# Mutations at the interface between a nanobody and a TPR-like protein

The target was a TPR-like protein from Pleosporomycetidae, or possibly one domain of it.

Target sequence: MYQRALQGKEKAGVPEHSILKELNNLGILYKNLGRLNEAEKMYQRALQGYEKAWGPEHTSTLNTVNNLGLLYADLGRHNEAEKMYHRALNGFEKRLGYEHERCRRLRRVLAALERSL

Starting nanobody, numbered sequentially along the chain: QVQLVESGGSLVQPGGSLRLSCAASGRTLSVNTYGWFRQAPGKEREFVAAILWSTGRTNYADSAKGRFTLSRDNTKNTVYLQMNSLKPDDTAVYYCAAAQESFLLREADLYDYWGQGTQVTVSS

Computed backbone of the complex, before any changes:
Amino acid sequence: MYQRALQGKEKAGVPEHSILKELNNLGILYKNLGRLNEAEKMYQRALQGYEKAWGPEHTSTLNTVNNLGLLYADLGRHNEAEKMYHRALNGFEKRLGYEHERCRRLRRVLAALERSL
Amino acid sequence: QVQLVESGGSLVQPGGSLRLSCAASGRTLSVNTYGWFRQAPGKEREFVAAILWSTGRTNYADSAKGRFTLSRDNTKNTVYLQMNSLKPDDTAVYYCAAAQESFLLREADLYDYWGQGTQVTVSS
């Protein structure tokens, strides 16, 4: 159903940001189902599209970067997860400010990840 | 919102076994980690075990290693904590928790959703 709706939007020429949002959501679904390689493909497609359309530090781009970090952590790819979290943190600090709750949470997440290594 | 309902808490003898269940409902796709915490009277809540939903990978507190096993059932949106070789020191209210983060979290303040708890009492 979700896959069919996405295909229909692409065929009808629906705006690219709507397609990218659905790719990100499909990544979340695949990750929940344990289909981690498929989740990665969906997130990578969304990331590439957001970067092209809105730039590397747009909020939607950074949300997808964060989702890749979560996925790589599940996969045990800790170096890649850390790179994604750092990119998301750097971008969110610029956009939201150092003391923003999301940035403070990301710094705690990074510290926790480093302790688990 | 995610709702967590624990069950299975009971009174048991030292050396006994008990299985706790945590059933999740609501917007569970946003949850990536489930954890168990416990709190004895007059003590701070402490980490017991955590499991990644997508892979089933687990992490245990030292006090739980070798005695407790955390598992999940995707078809029921449920995690289970099997507790063996129970000791009086295991007496506590056990809380299920859920988090959006995707790695094995020990820190309670990183968990977004909490159940109401289930009492485990190990008589001496």

Every structure and effect described here was computed, and none was confirmed by experiment.

## Loop contacts around target Asp74

In the first round, predicted binding with Ser54→Leu and Asp109→Glu worsened. Binder Ser54, in CDR2, had hydrogen-bonded to target Asp74, which a leucine side chain cannot do, while Asp109 in CDR3 had only grazed target Arg108. The lost hydroxyl was a plausible cause, but the mutations were not separated and the variant had no reliable pose. The starting nanobody remained the working design.

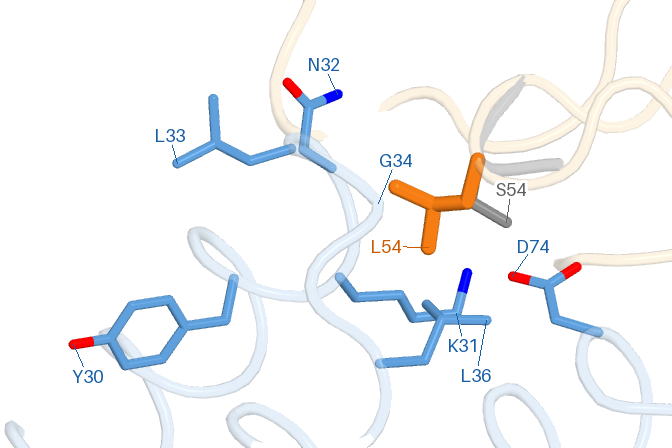
Ser54→Leu, overlaid on the earlier pose near target Lys31 and Asp74, with the old side chain gray, the new one orange and target residues blue. Throughout, dashed lines are the polar contacts of just the one model drawn; the text follows the consensus of the predictions, so the two can differ.

When Val31→Ala, Leu52→Val and Ser102→Thr were introduced, the prediction was a large impairment. Binder Val31 (CDR1) had lacked steady contacts, and Leu52 (CDR2) had brushed target Asp74. Ser102 (CDR3) was more involved, hydrogen-bonding to target Lys31 and the backbone of Leu70 while packing against the latter. Threonine's extra methyl might have crowded this site, although no dependable pose emerged to show it.

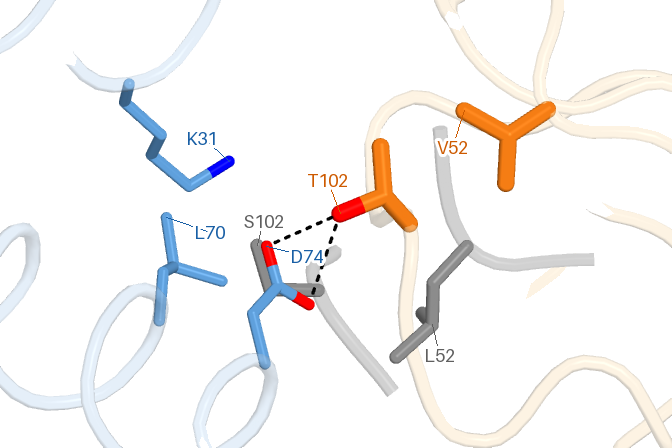
Ser102→Thr and Leu52→Val with target Lys31, Leu70 and Asp74.

Given Ser102→Thr and Leu110→His, predicted binding dropped sharply. Binder Leu110, in CDR3, had rested against target Arg108, its backbone hydrogen-bonded to Arg105. Histidine may be a poorer partner for the aliphatic stem of an arginine, but the new placement was uncertain. Threonine had now appeared in two discarded variants, never alone.

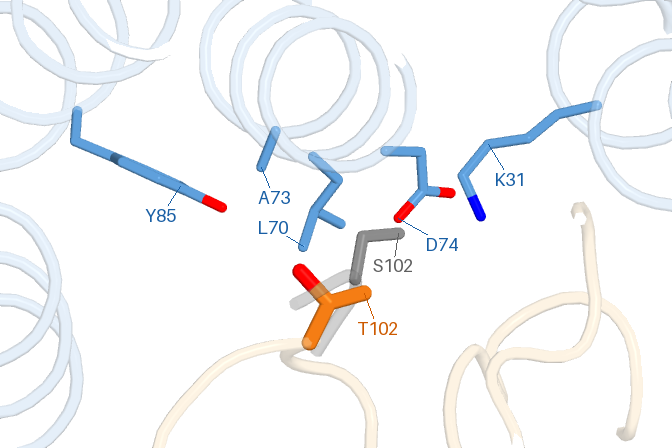
Ser102→Thr with target Lys31, Leu70, Ala73 and Asp74.

## CDR1 and the arginine-facing side of CDR3

Swapped into the working design, Asn32→Asp greatly impaired modelled binding. This CDR1 asparagine had hydrogen-bonded to target Lys31, so an acid might have seemed suitable. However, target Asp74 also lay nearby, and charge repulsion or the loss of the amide donor could explain the result. No trustworthy pose was available to distinguish them.

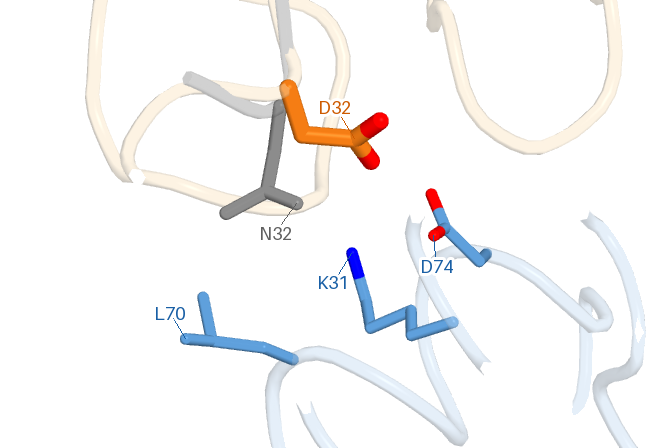
Asn32→Asp, overlaid on the earlier pose beside target Lys31, Leu70 and Asp74.

Predicted binding with Glu107→Phe worsened, and the pose became unreliable. The binder's CDR3 glutamate had formed a salt bridge with target Arg115. An aromatic ring can stack against arginine, but here it apparently could not replace the charge pair.

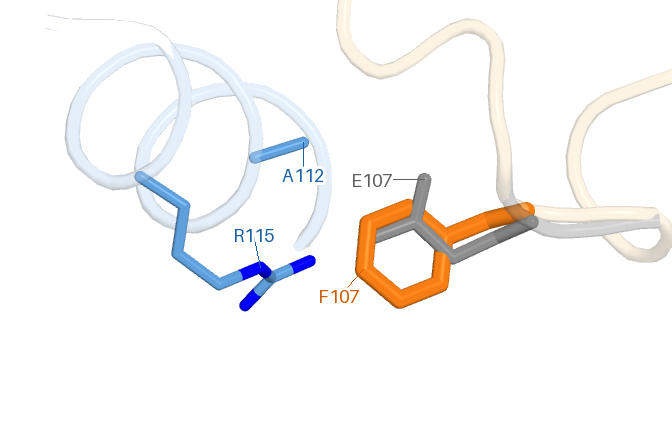
Glu107→Phe, overlaid on the earlier pose beside target Ala112 and Arg115.

With Asn32→Tyr, Thr55→Arg and Leu110→Asp introduced, the computed verdict was severe impairment. Tyrosine replaced the compact amide that had bonded to target Lys31, and arginine added bulk in CDR2 where Thr55 had just reached target Leu36 and Asp74. Aspartate offered complementary charge near target Arg108 but gave up leucine's packing surface. Without a credible pose, their contributions remained unresolved.

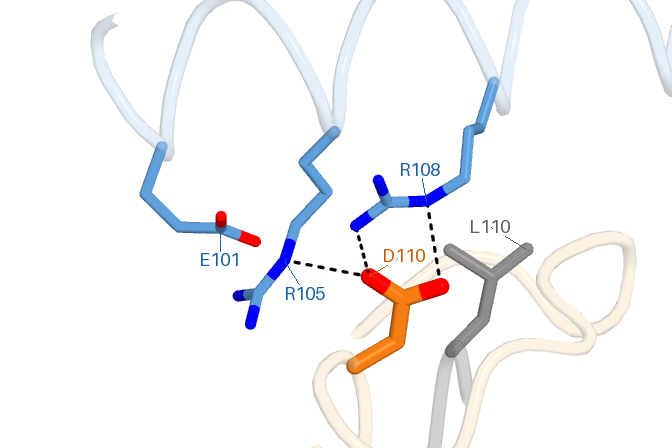
Leu110→Asp with the target's Glu101, Arg105 and Arg108.

Given Leu29→Arg, predicted binding dropped. The CDR1 leucine had packed against target Asn32, close to the target's own Leu29. A long, charged side chain probably suited this partly nonpolar patch less well, though the variant could not be placed with certainty.

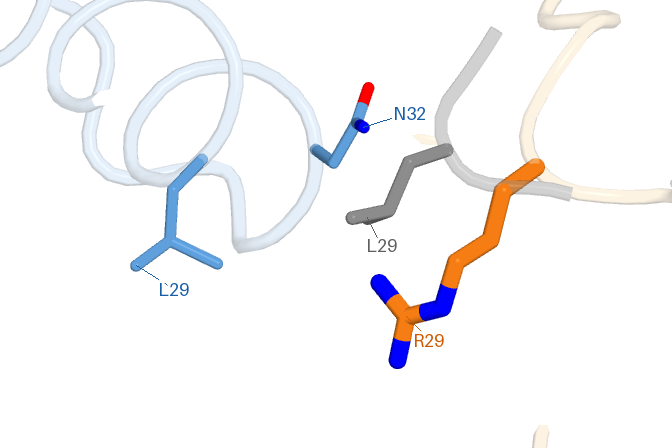
Leu29→Arg with target Leu29 and Asn32.

In the still unchanged working design, Leu29→Ser and Asp109→Tyr greatly impaired modelled binding and left no convincing pose. Serine removed most of the surface that had met target Asn32, while tyrosine replaced an acid near target Arg108. Either mutation could have contributed.

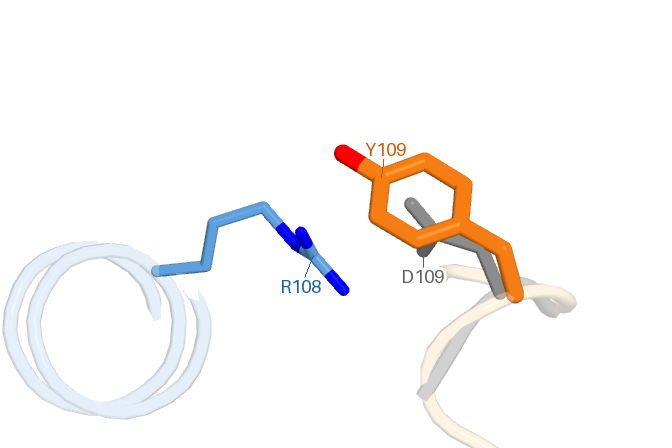
Asp109→Tyr, overlaid on the earlier pose beside target Arg108.

## The backbones of CDR1 and CDR3

Predicted binding with Ser30→Gly and Leu105→Pro improved, and this variant became the working design. Neither position, in CDR1 and CDR3 respectively, touched the target steadily before or after. Elsewhere, binder Leu29 gained packing on target Ile28, and Arg57 (CDR2) bonded to the backbone of target Ala73, against which Ser102 now packed in place of Phe103. Glycine's freedom or proline's rigidity may have adjusted the loops.

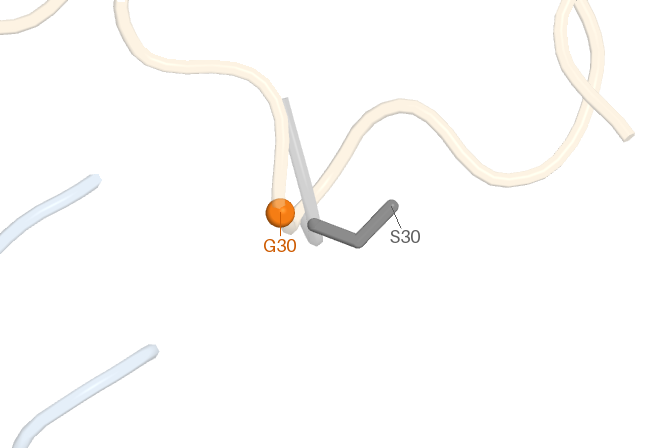
Ser30→Gly, with no target residue close enough to draw.

When Ser102→Gly was introduced, the prediction was impairment, so serine was retained. Its hydrogen bonds to target Lys31 and Leu70 disappeared, and glycine made only glancing contact with Ala73 and Asp74. Binder Arg57 also lost a bond to the backbone of target Asp74. New packing by binder Gln100 on Leu70 and Phe103 on Ala73 apparently did not compensate.

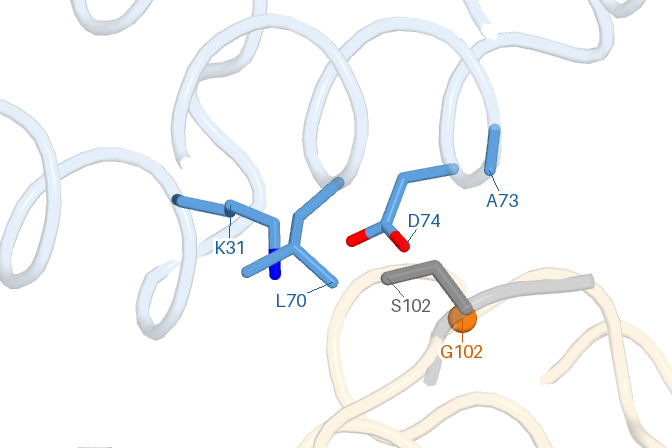
Ser102→Gly with target Lys31, Leu70, Ala73 and Asp74.

Given Leu29→Gln and Glu101→Tyr, predicted binding fell steeply, with no reliable pose. Binder Leu29 had packed against target Ile28 and Asn32, while Glu101 in CDR3 had paired with target Arg105 and lain against Val109. Making a nonpolar contact polar and removing a salt bridge were both plausible costs.

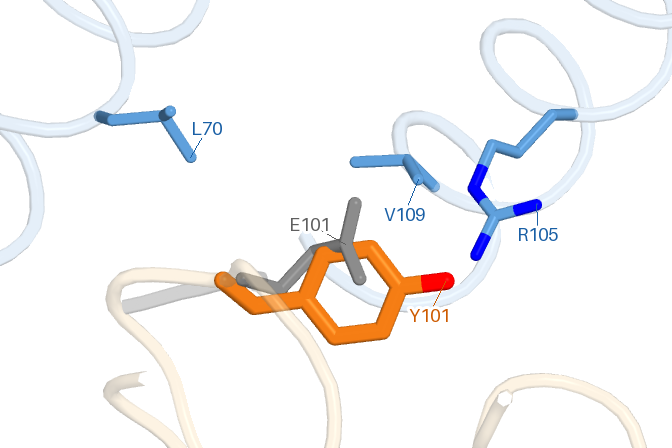
Glu101→Tyr with target Leu70, Arg105 and Val109.

Swapped in together, Thr33→Leu, Gln100→Pro and Asp109→Glu boosted modelled binding and were carried forward. The local contacts did not explain the gain. Position 33 in CDR1 stayed clear of the target, position 100 in CDR3 still only brushed target Leu70 and Arg105, and position 109 lost a salt bridge that the working design had made with target Arg108.

The surrounding contacts did shift. Binder Asn32 exchanged target Lys31 for Asp74, Leu29 reached target Leu29, and Ser54 packed on Lys31, while Leu52 and Arg57 lost contacts with Asp74 and Ala73, respectively. This suggested a slight reseating of the loops.

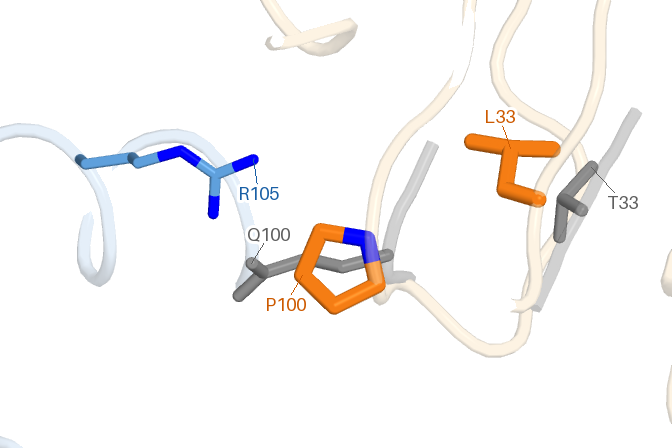
Gln100→Pro and Thr33→Leu with target Arg105.

## CDR3 along target Leu70, Asp74 and Arg105

In this new background, predicted binding with Ser102→Gly improved greatly, and the mutation was kept. Serine's bonds to target Lys31, Leu70 and Asp74 gave way to a hydrogen bond between the backbones of Gly102 and target Asp74. Binder Pro100 settled against target Leu70, although Ser54 and Thr55 lost some packing. The same mutation had been unfavorable earlier, so the intervening changes, perhaps the nearby proline, probably allowed the loop to exploit glycine's closer approach.

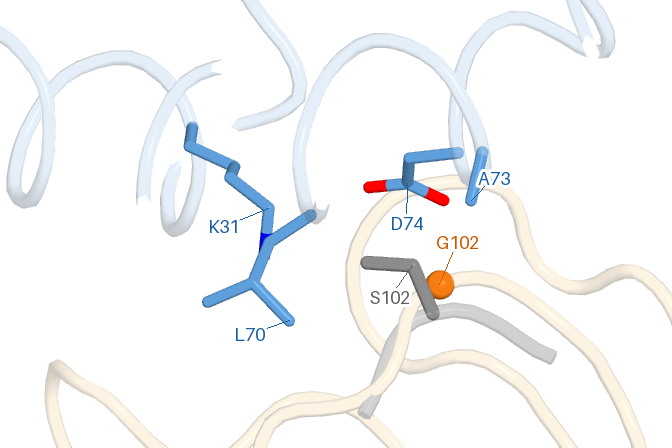
Ser102→Gly with target Lys31, Leu70, Ala73 and Asp74.

When Asp112→Glu was introduced, the prediction was essentially no change, and aspartate stayed. Both acids at this CDR3 position formed a salt bridge with target Arg105, and glutamate also packed against it. The flexible arginine seemingly accommodated either length.

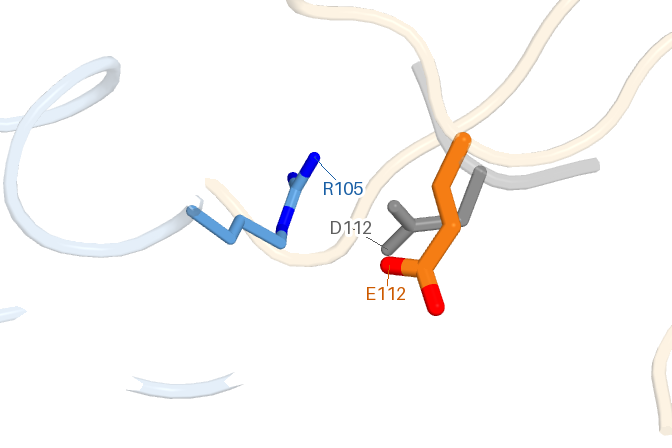
Asp112→Glu with target Arg105.

Given Arg57→Lys, Gly102→Ser and Glu109→Asp, predicted binding dropped sharply, and the variant was set aside. Lysine lost arginine's faint contacts around target Ala73, and aspartate only skimmed target Arg108, where glutamate had by now been packing. Serine recovered its former bonds, but the backbone-to-backbone bond with target Asp74 and the packing of Pro100 on Leu70 were lost. This agreed with a preference for glycine in this background, without isolating it.

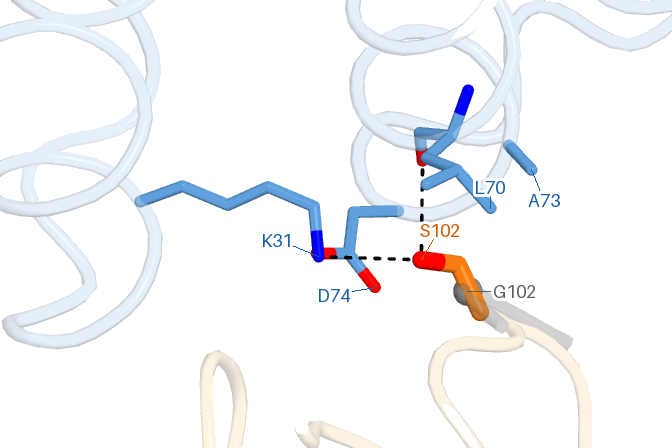
Gly102→Ser with target Lys31, Leu70, Ala73 and Asp74.

## The interface as a whole

The best design carried Ser30→Gly, Thr33→Leu, Gln100→Pro, Ser102→Gly, Leu105→Pro and Asp109→Glu. It was predicted to bind far better than the starting nanobody, with a confidently modelled interface.

Its sequence: QVQLVESGGSLVQPGGSLRLSCAASGRTLGVNLYGWFRQAPGKEREFVAAILWSTGRTNYADSAKGRFTLSRDNTKNTVYLQMNSLKPDDTAVYYCAAAPEGFLPREAELYDYWGQGTQVTVSS

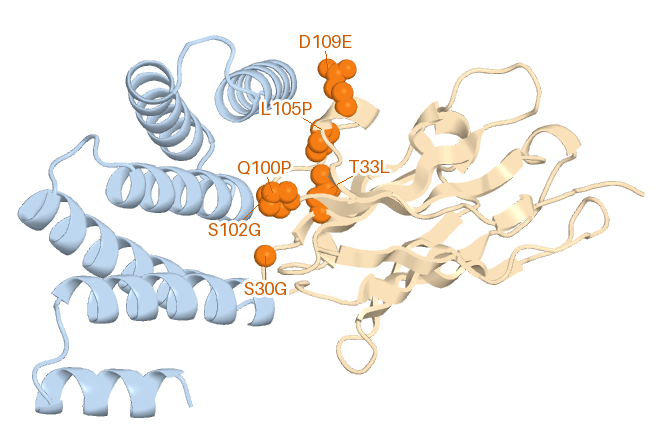
The final complex, with the target pale blue, the binder pale orange and side chains differing from the start shown as orange spheres.

The predictions favored acids facing the target's arginines: binder Glu101 and either acid at 112 for Arg105, and Glu107 for Arg115. They favored nonpolar packing from binder Leu29 on target Ile28, Leu29 and Asn32, from Pro100 on Leu70, and from Leu110 on Arg108 and Val109. Binder Phe103, never varied, covered target Val109, Ala112 and Leu113.

Around target Asp74, the preference was for small, neutral hydrogen-bonding partners, namely binder Asn32, Ser54 and the backbone of Gly102. Glycine was favored there only once Leu33, Pro100 and Glu109 were present. The clearest mutations to avoid were an acid at binder position 32, arginine at 29 and phenylalanine in place of Glu107. Extra bulk at 54 or 102, polar replacements at 110 and tyrosine at 101 also appeared unfavorable, though only in combination with other mutations.